An arginine on a loop of the target offers a binder two things: a positive tip for an acid to pair with, and a long stem to lean against. It belongs to an OmpR/PhoB-type domain-containing protein from Beijerinckiaceae, and our starting point is a 93-residue minibinder.

Target sequence: MMRHLIEIELLTPLRIGDIDLSRETRRITRAGRNIHVSPIEFRLLECLMETPGGILSRTQLLEKVWGSSKIDNRTVDTHISRLRKVLVRDDEADPIKTVRGRGYRLIETFTKDGFNRT

Starting binder: MKELVKEVIDELAELVKSNIDLSPYEDGYGVVEVKDGELSDLDFATVYNIAQSMLYDKLEEELGYEVDEDAEVEQEVYSYMNKIVKAVVEKAQ

The predicted pose of the binder on its target:
Amino acid sequence: MMRHLIEIELLTPLRIGDIDLSRETRRITRAGRNIHVSPIEFRLLECLMETPGGILSRTQLLEKVWGSSKIDNRTVDTHISRLRKVLVRDDEADPIKTVRGRGYRLIETFTKDGFNRT
Amino acid sequence: MKELVKEVIDELAELVKSNIDLSPYEDGYGVVEVKDGELSDLDFATVYNIAQSMLYDKLEEELGYEVDEDAEVEQEVYSYMNKIVKAVVEKAQ
């Protein structure tokens, strides 16, 4: 794949389940609700959404988000915790799965009044 | 599912209340500290990840297959996770 196609794909808005992420406006909504996050949490969610169903290790997330895998892996866990707290309300399913010993991935979640099927 | 959720809450709350070092658990880290009814962001992640692993283990034993193979069960687990962590904290303090 040409380098220019990779750069264009990085500008493409992302949608997984009930979550929408705009790379251009840096906005996140979940089921139409605005989600306010720090730049770090935005980049974490962006990385997970770019790899739908795929597992990103803590080392991979450190490299992608902090630019260095020499940082303590627990930094990822701290920021995932913060991201979960803003994404998940009341009876909503948490879209972020911890994969034991491997890292994190985004799962597709569904709203009560419908399925995200197209 | 509710019975297994209760088992996870009871078992993990006992570990937290007893100040058991959780680092032997997959994705565990040190001793979790409940202060004023709250967890630090890191301790929250530790309790969350261990609770999830415990629930997956119990479910997979009962079901006879991996939770990852059943999207409906997996989504149900993740609808409980924040409630589980809250209940663990409440029981451990």

That arginine is the target's R100. Every edit is made to the binder and judged against the current lead, initially the starting sequence. All structures and outcomes here are computed, not measured.

## Design 1: position 29

Y to E at position 29 would impair recognition of the target. True?

Prediction: not true; recognition stays about level. The binder's loop residue Y29 rests against the target's R74 and hydrogen-bonds to it. Glutamate keeps the contact and forms a salt bridge, apparently an even trade. The lead is unchanged.

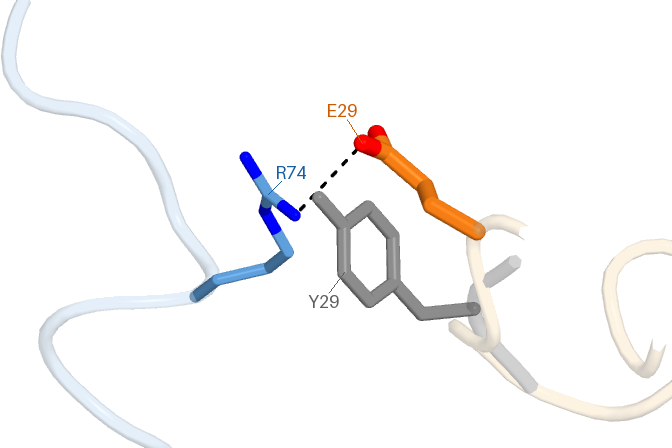
Y to E at position 29 beside R74, with the old side chain gray, the new one orange and target residues blue. Each close-up shows one of several predicted models, with close polar atoms joined by dashes; the text goes by what most predictions agree on, which may be fewer bonds.

## Design 2: positions 45 and 56

Does A to V at position 45, with Y to F at 56, enhance affinity, reduce it or leave it alone?

Prediction: it sharply reduces affinity. In the binder's second helix, A45 sits against the target's D77, while Y56 only grazes the target's K97. The variant cannot be placed reliably. Branched valine may crowd the interface, but neither edit is isolated.

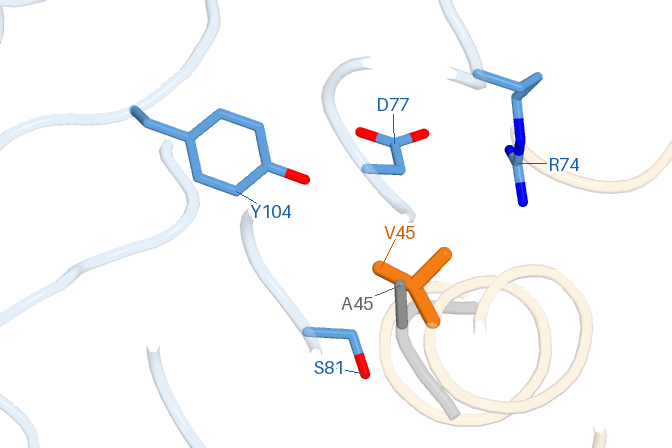
A to V at position 45, with target R74, D77, S81 and Y104.

## Design 3: positions 27 and 56

Does binding survive D to G at position 27 and Y to F at 56 intact?

Prediction: no, it weakens. Glycine removes the acid that pairs this binder loop with the target's R58, and phenylalanine lacks tyrosine's hydroxyl. The docking becomes uncertain, and either loss could be responsible.

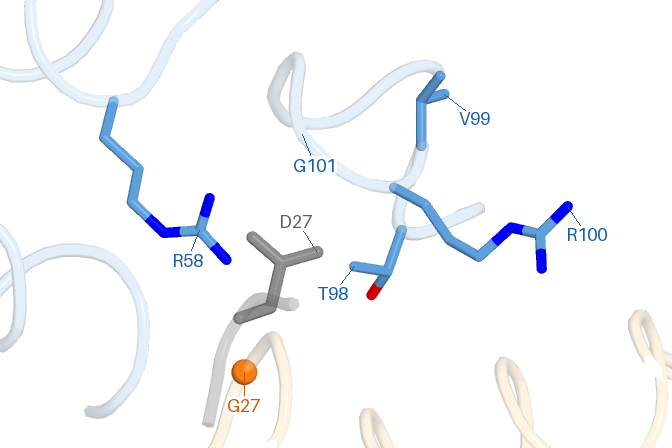
D to G at position 27, with target R58, T98 and R100.

## Design 4: position 41

With D to E at position 41, does the binder retain less affinity than the current lead?

Prediction: yes, it retains less. From the second helix, D41 forms salt bridges with the target's R82 and K85. Glutamate keeps R82 but loses K85, suggesting that the shorter acid fits better between them.

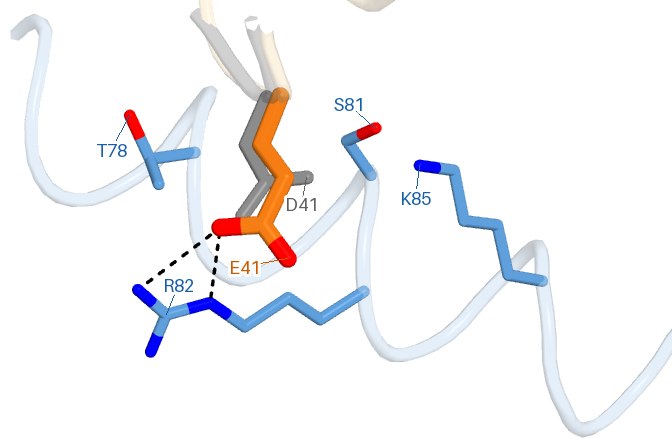
D to E at position 41, with target T78, S81, R82 and K85.

## Design 5: positions 26 and 57

Is this a worse binder after E to L at position 26 and D to K at 57?

Prediction: yes, it binds worse. Leucine preserves the binder loop's contact with the target's R100 and also reaches G101. In the second helix, lysine gives up D57's salt bridge to R100 and finds no lasting partner. That charge reversal is the likelier culprit.

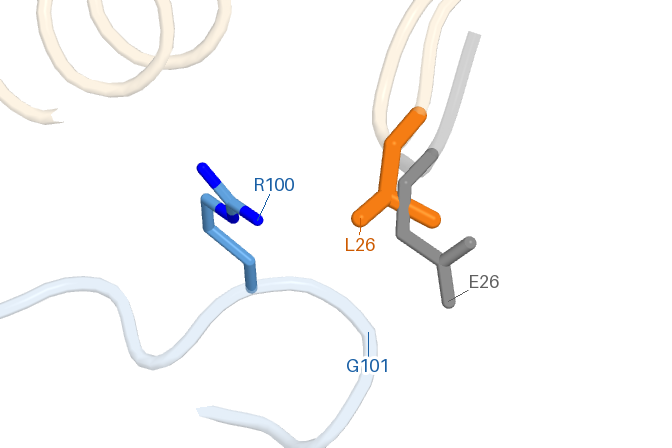
E to L at position 26, with target R100 and G101.

## Design 6: positions 26, 45 and 48

E to D at position 26, A to H at 45 and Y to V at 48 would impair recognition. True?

Prediction: true, and severely. The original residues touch the target's R100, D77 and R84 respectively, with Y48 also hydrogen-bonding to the target's D94. No dependable complex emerges. Histidine may be too large or valine too short, but their effects cannot be separated.

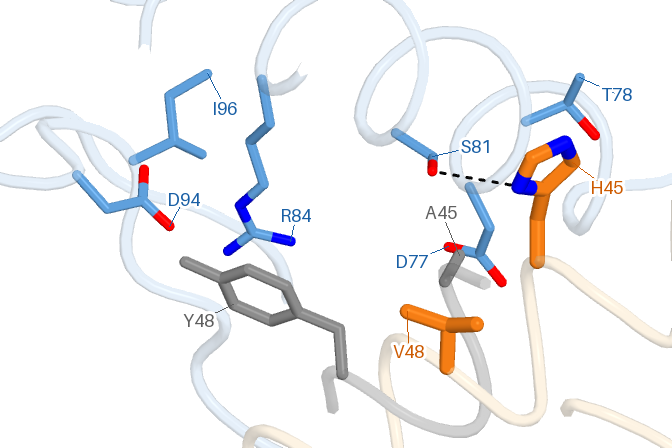
A to H at position 45 and Y to V at 48, with target D77, R84 and D94.

## Design 7: positions 29 and 42

How should we classify Y to A at position 29 with L to D at 42?

Prediction: affinity-reducing. Both original side chains lie against the target's R74. Alanine hardly reaches it, while aspartate, in the second helix, hydrogen-bonds to the target's R74 and T78. The binder also loses D27's salt bridge to R58, and its E26 moves from R100 toward the target's like-charged D77. The loop seems to have shifted.

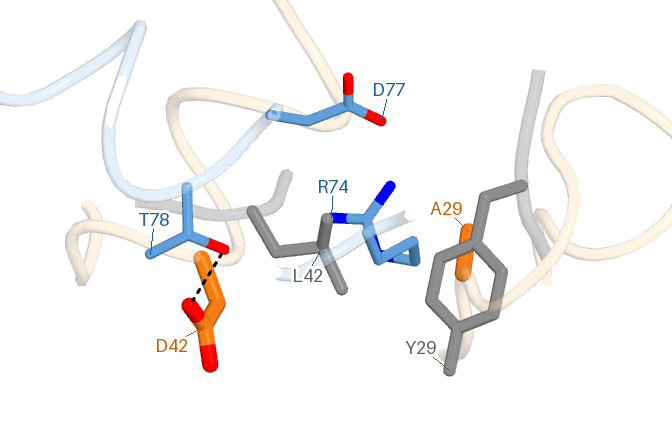
L to D at position 42 and Y to A at 29, with target R74, D77 and T78.

## Design 8: position 48

Does binding come through Y to D at position 48 intact?

Prediction: no, it weakens drastically. Y48 extends from the second helix to lie against the target's R84 and hydrogen-bond with D94. With aspartate, the binder's placement is unreliable. Plausibly the ring is missed, and an acid is unwelcome near D94.

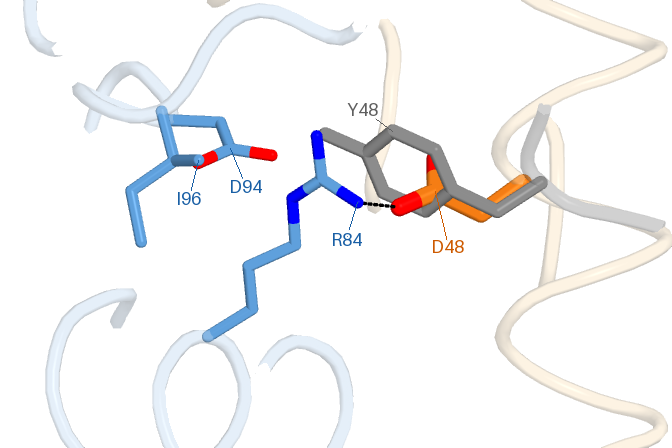
Y to D at position 48, with target R84, D94 and I96.

## Design 9: positions 26, 78 and 82

Do E to F at position 26, Y to F at 78 and N to L at 82 leave less affinity than the current lead has?

Prediction: yes, far less. In the third helix, Y78 nestles against the target's D94, K97 and I107 and hydrogen-bonds to T98's backbone, while the binder's N82 touches V88. Phenylalanine lacks the hydroxyl for that T98 bond, but with the other edits and no trustworthy structure, the cause stays open.

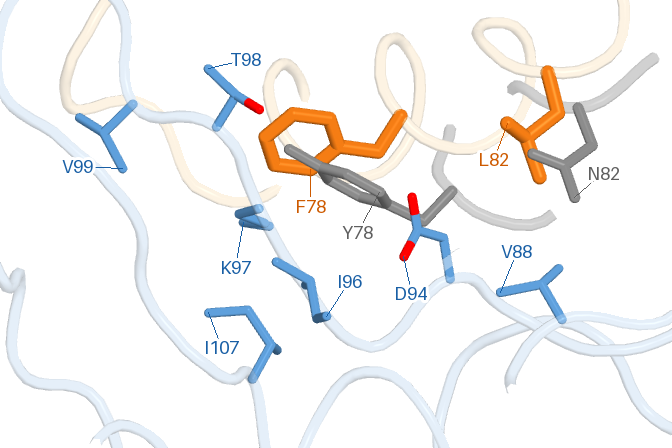
Y to F at position 78 and N to L at 82, with target V88, D94, K97, T98 and I107.

## Design 10: positions 41, 45 and 57

Is binding worse after D to E at position 41, A to Q at 45 and D to R at 57?

Prediction: yes, much worse, with no clear docking. The first edit is already unfavorable alone. Glutamine adds bulk by the target's D77, and arginine puts a positive charge opposite the target's R100, so both may deepen the loss.

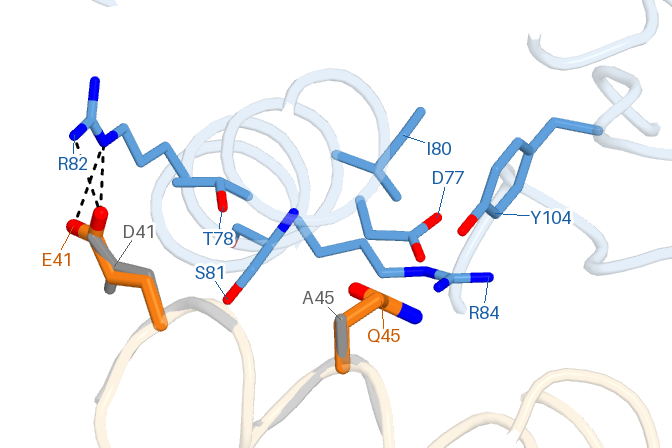
D to E at position 41 and A to Q at 45, with target D77, S81 and R82.

## Design 11: position 42

L to D at position 42, by itself, would impair recognition. True?

Prediction: true, recognition suffers. Aspartate again hydrogen-bonds to the target's R74 and T78, but leucine's nonpolar contact with R74 goes, as does the binder's E26 contact with R100. A greasy side chain seems to serve better here than an acid, even beside an arginine.

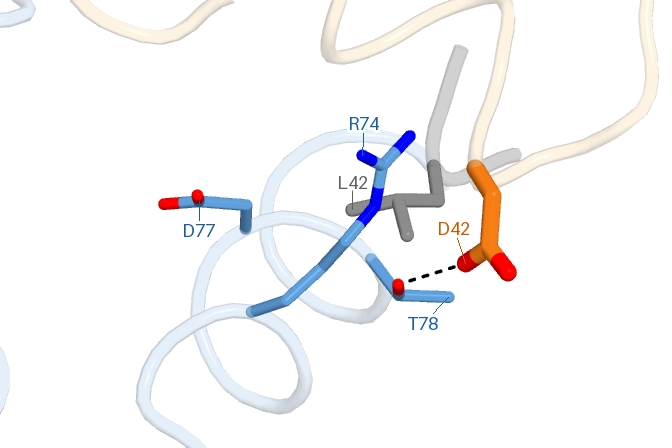
L to D at position 42, with target R74, D77 and T78.

## Design 12: positions 29 and 49

Is Y to S at position 29, with N to K at 49, enhancing, reducing or neutral for affinity?

Prediction: strongly reducing, and the binding geometry is unresolved. Serine removes the ring beside the target's R74. Lysine replaces a compact second-helix amide that hydrogen-bonds to the target's T98 and Y104. Either change could matter.

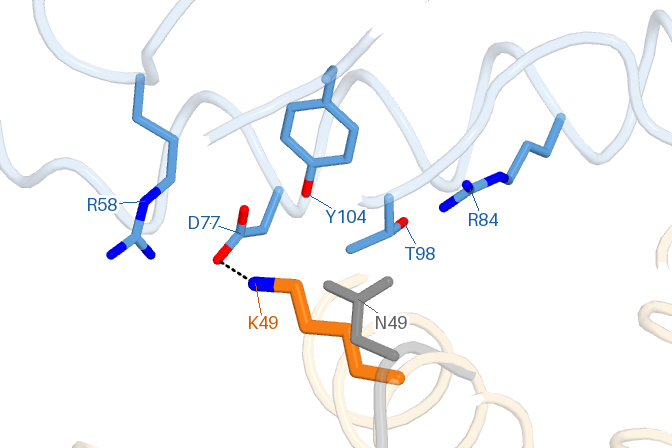
N to K at position 49, with target R58, D77, T98 and Y104.

## Design 13: positions 26, 29 and 45

Does binding withstand E to L at position 26, Y to W at 29 and A to G at 45?

Prediction: no, it weakens. These positions face the target's R100, R74 and D77. Tryptophan needs more room, and glycine can loosen a helix, but the complex is too uncertain to show what happens.

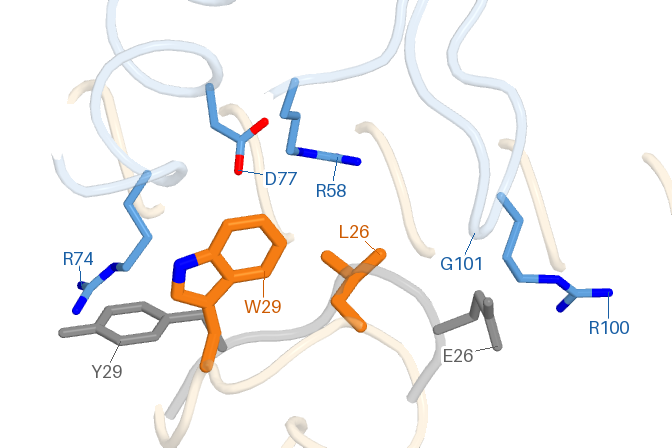
Y to W at position 29 and E to L at 26, with target R74, D77, R100 and G101.

## Design 14: positions 7 and 53

After E to Q at position 7 and S to N at 53, is there less affinity than in the current lead?

Prediction: no, there is more. Position 7, in the first helix, has no persistent target contact either way. In the second helix, N53 keeps serine's contact with the target's R100 and adds a hydrogen bond involving backbone. The binder's E26 now forms a salt bridge with R100, and its Y29 reaches the target's D77. Asparagine is the likelier contributor, though unproven. Both edits enter the lead.

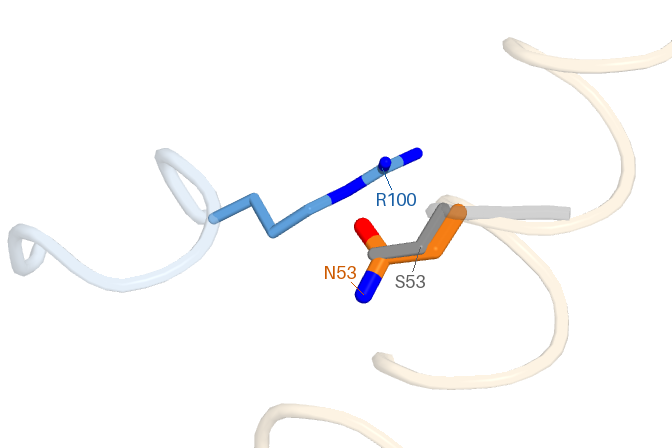
S to N at position 53, with target R100.

## Design 15: position 82

Does N to F at position 82 make a worse binder than the current lead?

Prediction: no, it binds better. Asparagine touches the target's V88, whereas phenylalanine also spreads across R84 and K85. The long stems of those basic residues probably give the ring a nonpolar bed. The binder's E26 loses a hydrogen bond to G101, but the edit is carried forward.

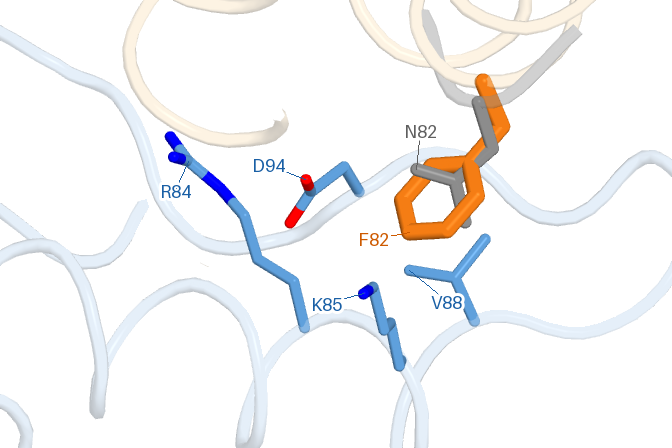
N to F at position 82, with target R84, K85 and V88.

## Design 16: positions 26 and 75

E to M at position 26 and Q to L at 75 would impair recognition. True?

Prediction: not true; it holds roughly steady. Methionine stays against the target's R100 and G101 without the salt bridge. In the third helix, leucine keeps Q75's contact with the target's T109 but loses A93 and F110. New hydrogen bonds, from the binder's Y29 to R58 and N53 to R100, may compensate. The lead stands.

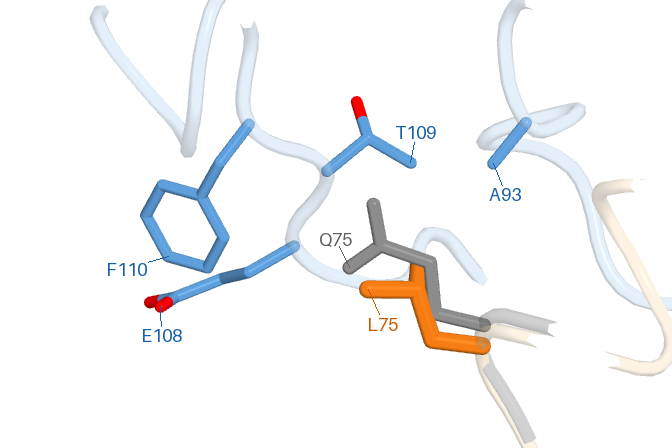
Q to L at position 75, with target A93, T109 and F110.

## Design 17: positions 26, 35 and 75

What is the verdict on affinity for E to P at position 26, K to V at 35 and Q to N at 75?

Prediction: enhanced. Proline still touches the target's R100, without a salt bridge, and may stiffen the loop. Position 35, also in a loop, stays off the interface. Asparagine lets go of the target's A93 and T109 but still meets F110 and hydrogen-bonds to its backbone. The binder's D27 gains contact with T98, and its Y29 bonds to R58. No single edit can claim the gain, and all three are kept.

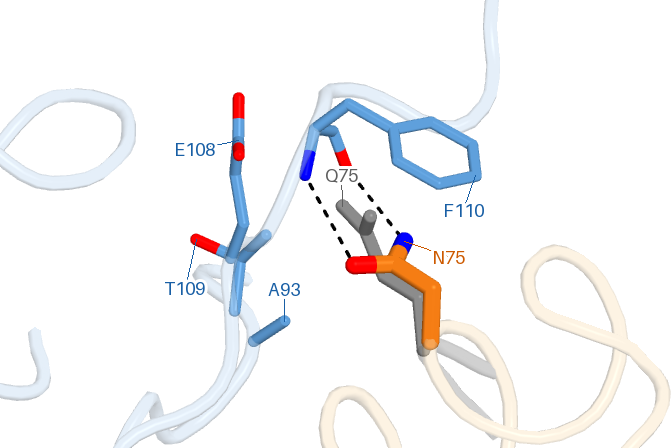
Q to N at position 75, with target A93, T109 and F110.

## What this target wants

Design 17 is the overall best, predicted to bind far better than the start through a confidently modelled interface. It carries Q7, P26, V35, N53, N75 and F82.

Final binder: MKELVKQVIDELAELVKSNIDLSPYPDGYGVVEVVDGELSDLDFATVYNIAQNMLYDKLEEELGYEVDEDAEVENEVYSYMFKIVKAVVEKAQ

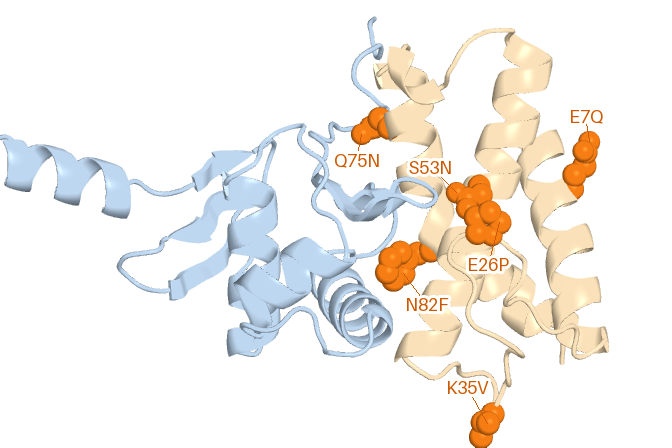
The final complex, with the target pale blue, the binder pale orange and side chains that differ from the start as orange spheres.

The predictions favor acids opposite the target's basic residues: the binder's D41 at R82 and K85, D27 at R58, and D57 at R100. Its D68 and E74 pair with K97, though neither is tested.

They also favor nonpolar surface along the target's long side chains. Single edits support the binder's Y48 against R84, L42 against R74, and F82 across R84, K85 and V88. Binder position 29 accepts tyrosine or glutamate. Evidence from combined edits suggests keeping a small alanine at 45, tyrosine at 78, and asparagines at 49, 53 and 75.

In these models, the things to avoid are a longer acid at binder position 41, aspartate at 42 or 48 and, less certainly, bulk at 45 or a positive charge at 57.